User: What chemical problem does a binder face at this site on the CARD domain-containing protein from Percomorphaceae? I have a 68-residue minibinder to start from.

Target: EKMLKFVRTQFIKSVSEPVLKILLDKLLDQGVITDDEMEPISGTAERADKARDLINTVRRKGTDASLALITALHEEDPFLSDKLFSDKKLE

Starting binder: MSEFEREKKEVLREMERLLLKMIEQGSSKKDIQQVIRLIASIRNNNISYESFKEVKKEVERIAKKVNQ

The two are predicted to dock like this:
């Protein structure tokens, strides 16, 4: 929970829709999220709302889900991953 | 469940705690990226036990640096 709290706002602002779609597919394939959780997120039209729903869902599911998102993001968008976790003072 | 799988789960829990501490205290970009890469390596189902042991050694090295 606390780990993704620090990055939540920047993730929502910065993640692209193509990357979001890939992240959703990866998390579903890994069994991190269920089809029932996937459906409302996929059905959300606006990119920022979709990103918000994804990260909130992952945070509620616990730290294993959070690690799965973090590693999947590092694989798919290493620049955003660096920005979120290595840029300590974005305020 | 195999002993190897149990060891991987234990190390991942330790790495989660380490990563959170590193983020909260502002560890270097290089060190944070390395821990994320090591987590991804362990989560890969194809990791050999020999590679896993090398990952554990590197996690311990980073943890000593962070905790000094």

Expert: It has to cover greasy side chains while accommodating charged ones close by. The largely helical site mixes the target's hydrophobic M3, F6, L67, I70 and F85 with its charged K2, D64 and D82, and the binder meets them with two helices. Every structure and binding effect discussed here is a computer prediction, with no measurement behind it.

User: In the first trial, does L20N+I32V in the binder do anything to binding at all?

Expert: Yes, it strengthens predicted binding, and this design becomes the current lead. On helix 1, L20 rests against the target's K2 and M3, whereas N20 leaves K2, stays against M3 and hydrogen-bonds to its backbone. On helix 2, the smaller V32 keeps isoleucine's contact with target F85. Binder E16 also gains contact with M3. The new hydrogen bond may help, but the mutations come together, so neither can take the credit.

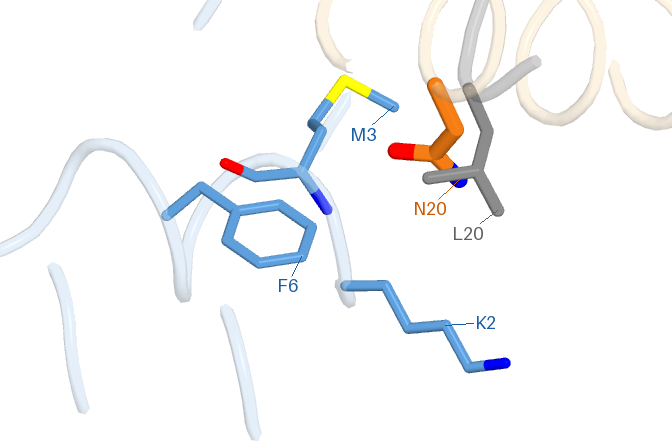
L20N, with the old side chain in gray, the new one in orange, and target K2, M3 and F6 in blue. Dashes in these pictures mark polar contacts in a single prediction; the text counts only contacts that most of the models share.

User: Does L19Y weaken binding?

Expert: Yes, the prediction is far worse than for the current lead. L19, on helix 1, nestles against target M3 and I70. With tyrosine, the binder cannot be placed reliably, so the new contacts are unknown. A large ring with a polar tip probably suits this greasy spot poorly.

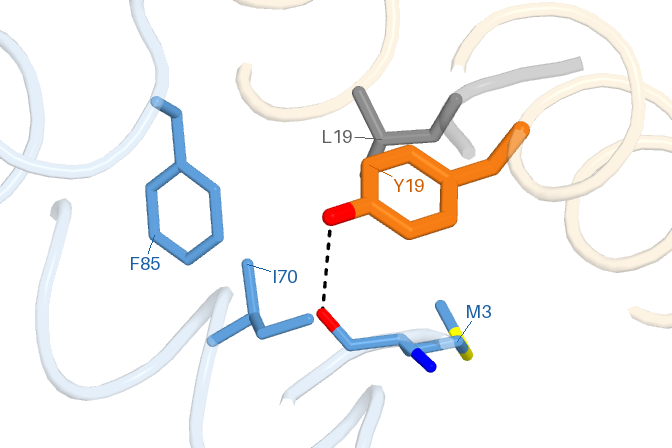
L19Y beside target M3, I70 and F85.

User: In what direction, if any, would R43H move binding to the target?

Expert: Sharply downward, as modelled. From helix 2, R43 forms a salt bridge with target D64 and lies against A68. The histidine variant has no dependable bound structure, but a shorter, mostly uncharged side chain is unlikely to replace that bridge.

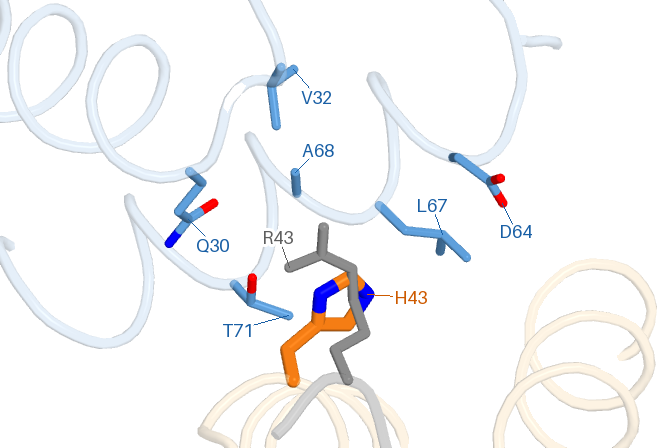
R43H with target residues including Q30, D64 and A68.

User: Does R37L have any effect on binding?

Expert: Yes, computed binding improves, and R37L joins the current lead. Arginine and leucine at this helix 2 position both only graze target H74, so the direct contacts do not explain the gain. Elsewhere, binder R43 picks up a hydrogen bond to target Q30, which may point to an indirect effect.

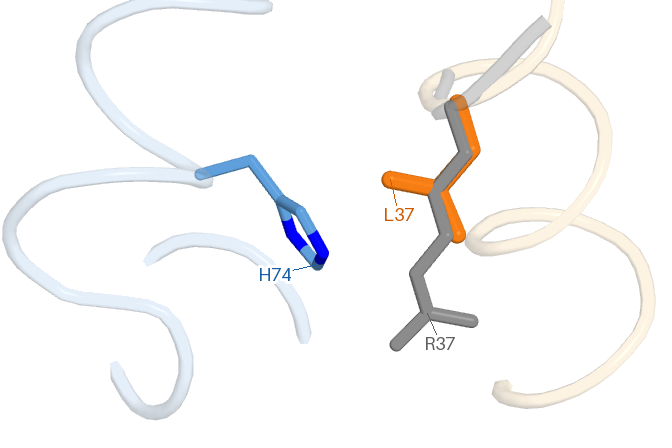
R37L near target H74.

User: Would E16L weaken binding?

Expert: Yes, it is predicted to weaken it greatly. E16, on helix 1, touches target M3, T63 and L67 and hydrogen-bonds to T63. Leucine keeps those neighbours but cannot make the bond, and binder R43 loses its bond to target Q30. Leucine may be keeping the bulk here without a polar interaction to pay for it.

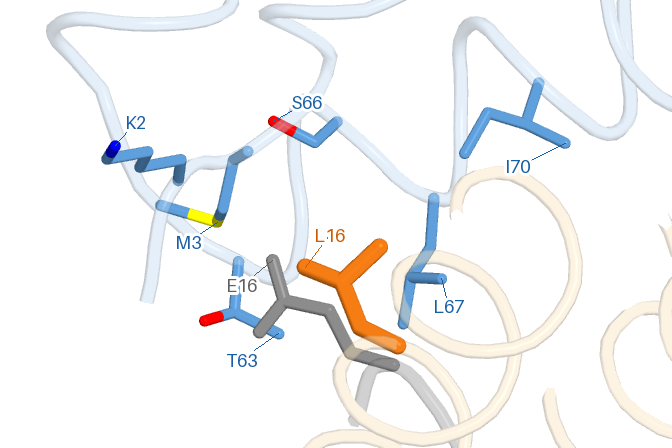
E16L among target residues including M3, T63 and L67.

User: Which way, if any, does L12A move binding?

Expert: Far downward, by prediction. L12, on helix 1, leans on target L67, and with alanine no trustworthy complex emerges. A lone methyl group presumably falls short of covering that hydrophobic side chain.

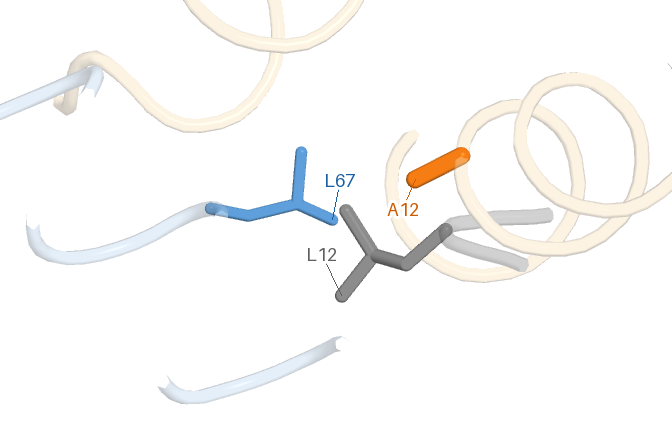
L12A next to target L67.

User: Does E16A do anything to binding?

Expert: Yes, it greatly strengthens predicted binding, so the current lead now carries E16A+L20N+I32V+R37L. Alanine gives up glutamate's contacts with target M3 and T63, hydrogen bond included, and touches only L67. That bond is evidently dispensable. Since leucine fares badly here, the likely benefit is small size, which may let the helix settle without crowding or partly burying a charge.

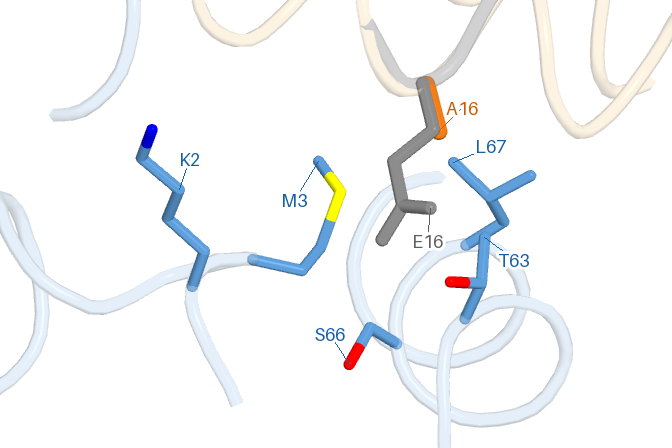
E16A with target M3, T63, L67 and their neighbours.

User: Does N20E weaken binding?

Expert: Yes, modelled binding falls below that of the current lead. N20 now simply rests on target M3, without the earlier backbone hydrogen bond. Glutamate reaches both M3 and K2, and binder I23 gains contact with target F6. No salt bridge to K2 appears, however, so the carboxylate may lose water with too little in return.

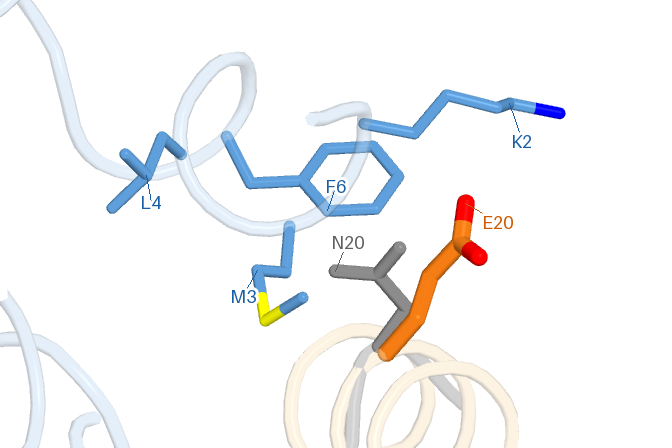
N20E beside target K2, M3, L4 and F6.

User: In what direction, if any, would K29M shift binding?

Expert: Steeply downward in the prediction. K29, on helix 2, lies against target D82. Methionine keeps that contact and adds target S86, but carries no charge. Although no salt bridge is modelled, lysine plausibly offers a favorable electrostatic pull near the aspartate.

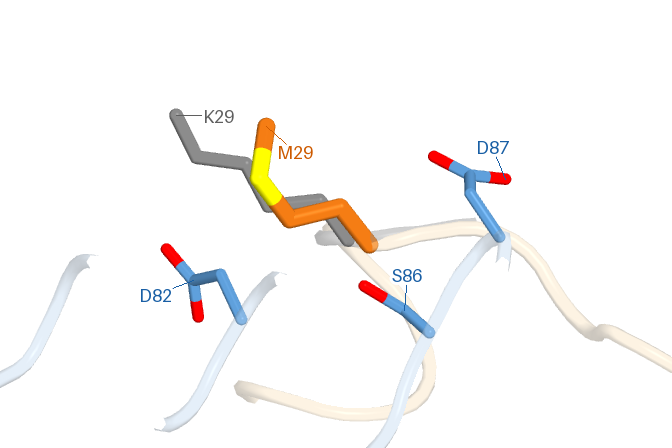
K29M alongside target D82, S86 and D87.

User: Does Q33N change binding at all?

Expert: Not really, it is predicted to be about neutral, and the current lead keeps Q33. Either amide on helix 2 touches target H74 and hydrogen-bonds to D82, which suggests that the position tolerates a shorter side chain with the same chemistry.

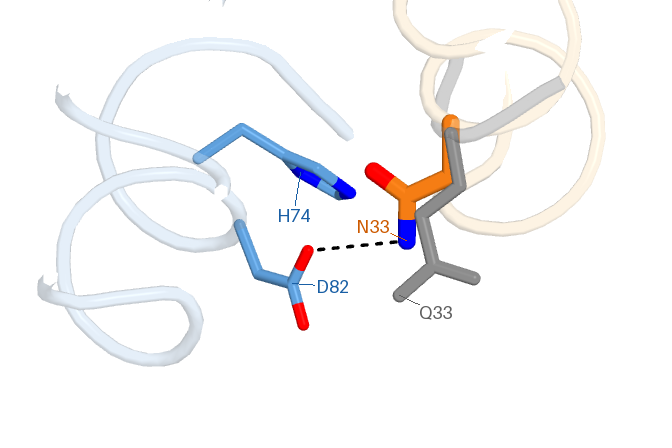
Q33N with target H74 and D82.

User: Is binding any weaker with N20F?

Expert: Yes, it is expected to be much weaker. Where asparagine touches only target M3, phenylalanine spreads across K2, M3 and F6, so more contact need not mean a better design. Leucine, glutamate and phenylalanine all reach K2, and all belong to less favored designs, hinting that a compact polar residue fits better.

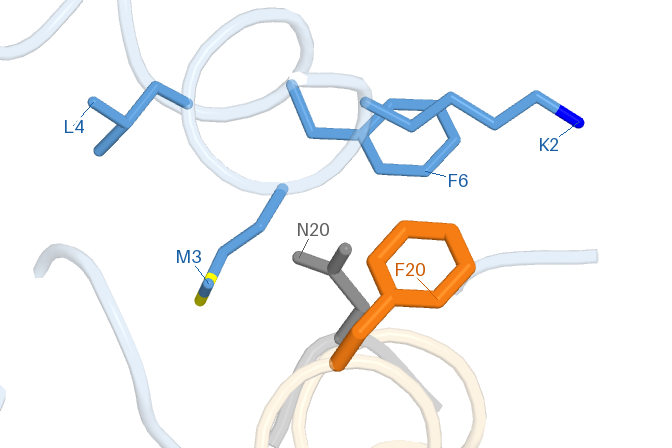
N20F beside target K2, M3, L4 and F6.

User: Where, if anywhere, does I23V take binding?

Expert: Downward, according to the prediction. At this helix 1 position, both isoleucine and valine meet target F85. The partner is unchanged, so the cause is uncertain, though with one carbon fewer valine may fill the space beside the ring less well.

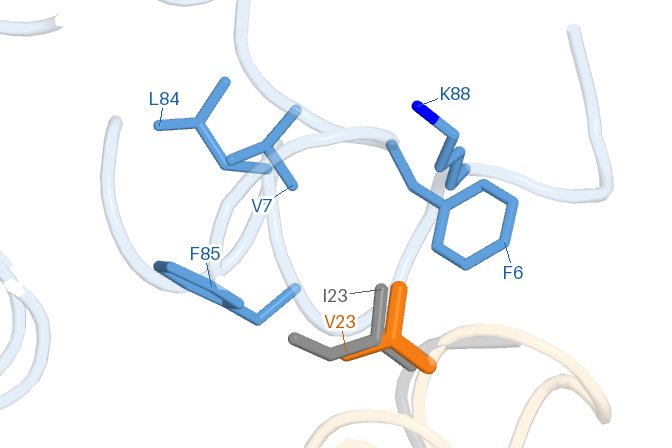
I23V near target F6, V7, L84, F85 and K88.

User: Does G26E+K29N do anything to binding?

Expert: Yes, it weakens computed binding severely. In the binder's loop, G26 skims target D87 and K88, while E26 skims only K88. N29 trades lysine's contact with target D82 for contact and a hydrogen bond with S86. Target H74 also loses binder Q33 and gains L37. Losing the positive charge would fit the K29M result, but replacing a flexible glycine could also hurt, and this trial cannot separate the two.

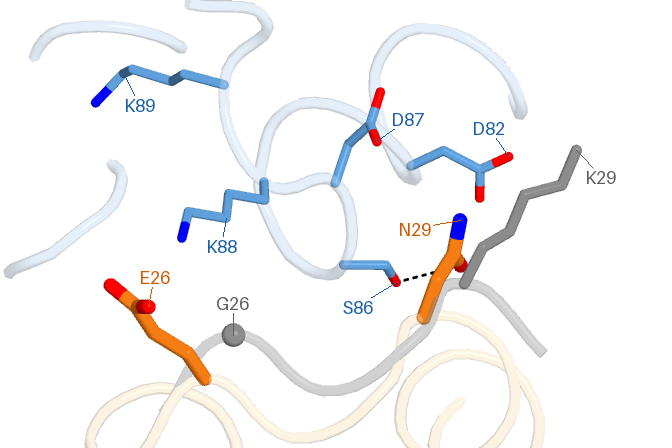
G26E+K29N with target residues including D82, S86, D87 and K88.

User: Does K29H weaken binding?

Expert: Yes, it does in the prediction. Histidine keeps lysine's contact with target D82 and adds a hydrogen bond to it, but binder Q33 loses its own bond to D82. One bond thus replaces another while most of the positive charge goes, a likely cost shared with methionine and asparagine.

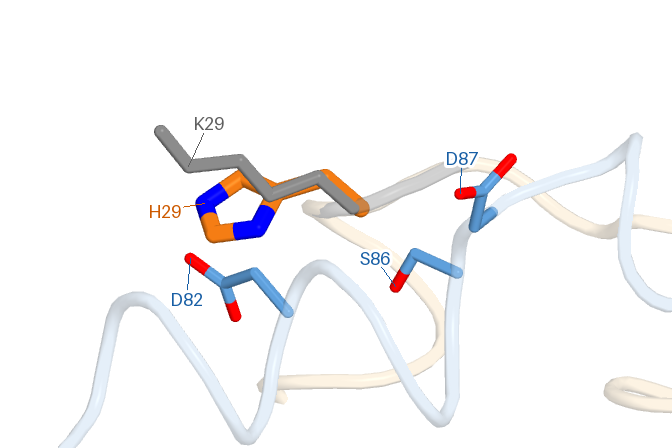
K29H alongside target D82, S86 and D87.

User: On the current lead, which way, if any, would R43H move binding?

Expert: A long way downward, as predicted on the earlier design. This time there is a structure to read: histidine touches target D64 and A68 but lacks arginine's salt bridge, and binder Q33 loses its hydrogen bond to target D82. This supports the inference that arginine's reach and charge matter.

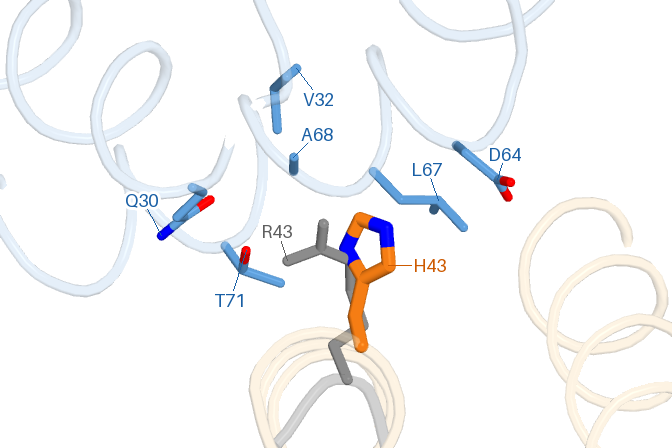
R43H with target D64, A68 and surrounding residues.

User: Does I23W+V32L affect binding at all?

Expert: Yes, predicted binding is far weaker. In the current lead, binder I23 and V32 both press on target F85, and V32 also meets target S86. The variant yields no reliable bound arrangement. Enlarging both side chains may overcrowd F85, though either mutation alone could be responsible.

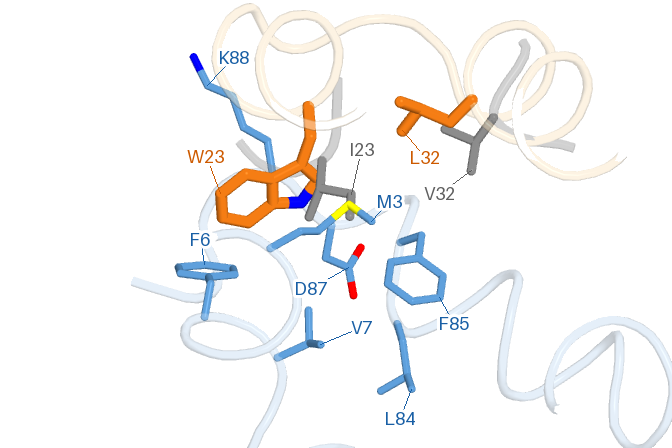
I23W+V32L among target residues including M3, F6, L84 and F85.

User: Would I23L+Q34E weaken binding?

Expert: Yes, by a wide margin in the prediction. L23 still touches target F85, and position 34, on helix 2, has no lasting target contact before or after. Elsewhere, binder L19 loses target I70 and binder V32 loses target S86. Leucine's different branching may disturb the packing, but an effect of the added negative charge cannot be excluded.

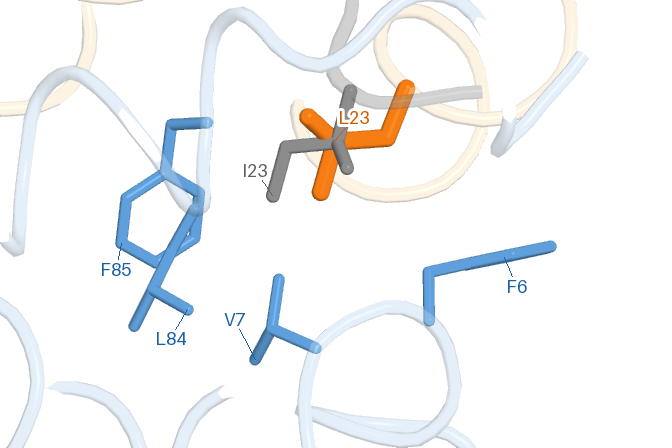
I23L near target F6, V7, L84 and F85.

User: Which design is best overall, and what does this target want from a binder?

Expert: The best is E16A+L20N+I32V+R37L, which has a confidently modelled interface and is predicted to bind far better than the start.

Final binder: MSEFEREKKEVLREMARLLNKMIEQGSSKKDVQQVILLIASIRNNNISYESFKEVKKEVERIAKKVNQ

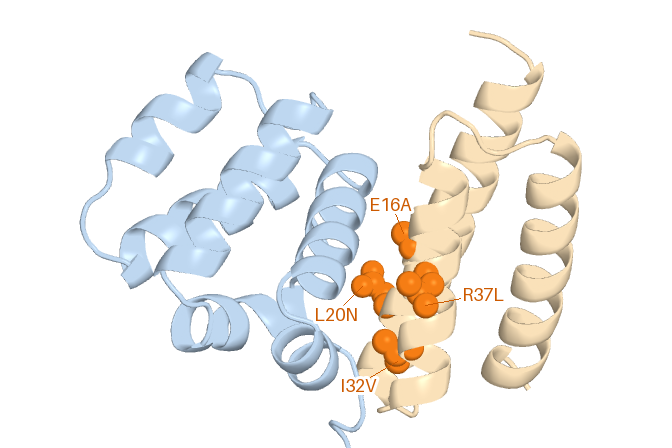
The final complex, with the target in pale blue, the binder in pale orange, and side chains that differ from the start as orange spheres.

The predictions favor a closely fitted aliphatic core. On helix 1, L12 and A16 cover target L67, L19 meets target I70, and I23 meets target F85. On helix 2, V32 shares F85, while I36, I39 and A40, untested here, line the target helix that carries T71.

Around that core, they favor positive side chains facing the target's acids, R43 at D64 and K29 at D82, along with an amide at binder position 33, either glutamine or asparagine, to hydrogen-bond to D82. Among the residues tried, binder position 16 does best with tiny alanine and position 20 with compact, neutral asparagine. Leucine is preferred to arginine at 37, for unclear reasons.

The changes to avoid in the binder are added bulk at 16, aromatic rings at 19 or 20, glutamate at 20, trimming L12 or I23, and removing the charge at 29 or 43. Throughout, the predictions favor matching size and charge to each spot over simply adding contacts.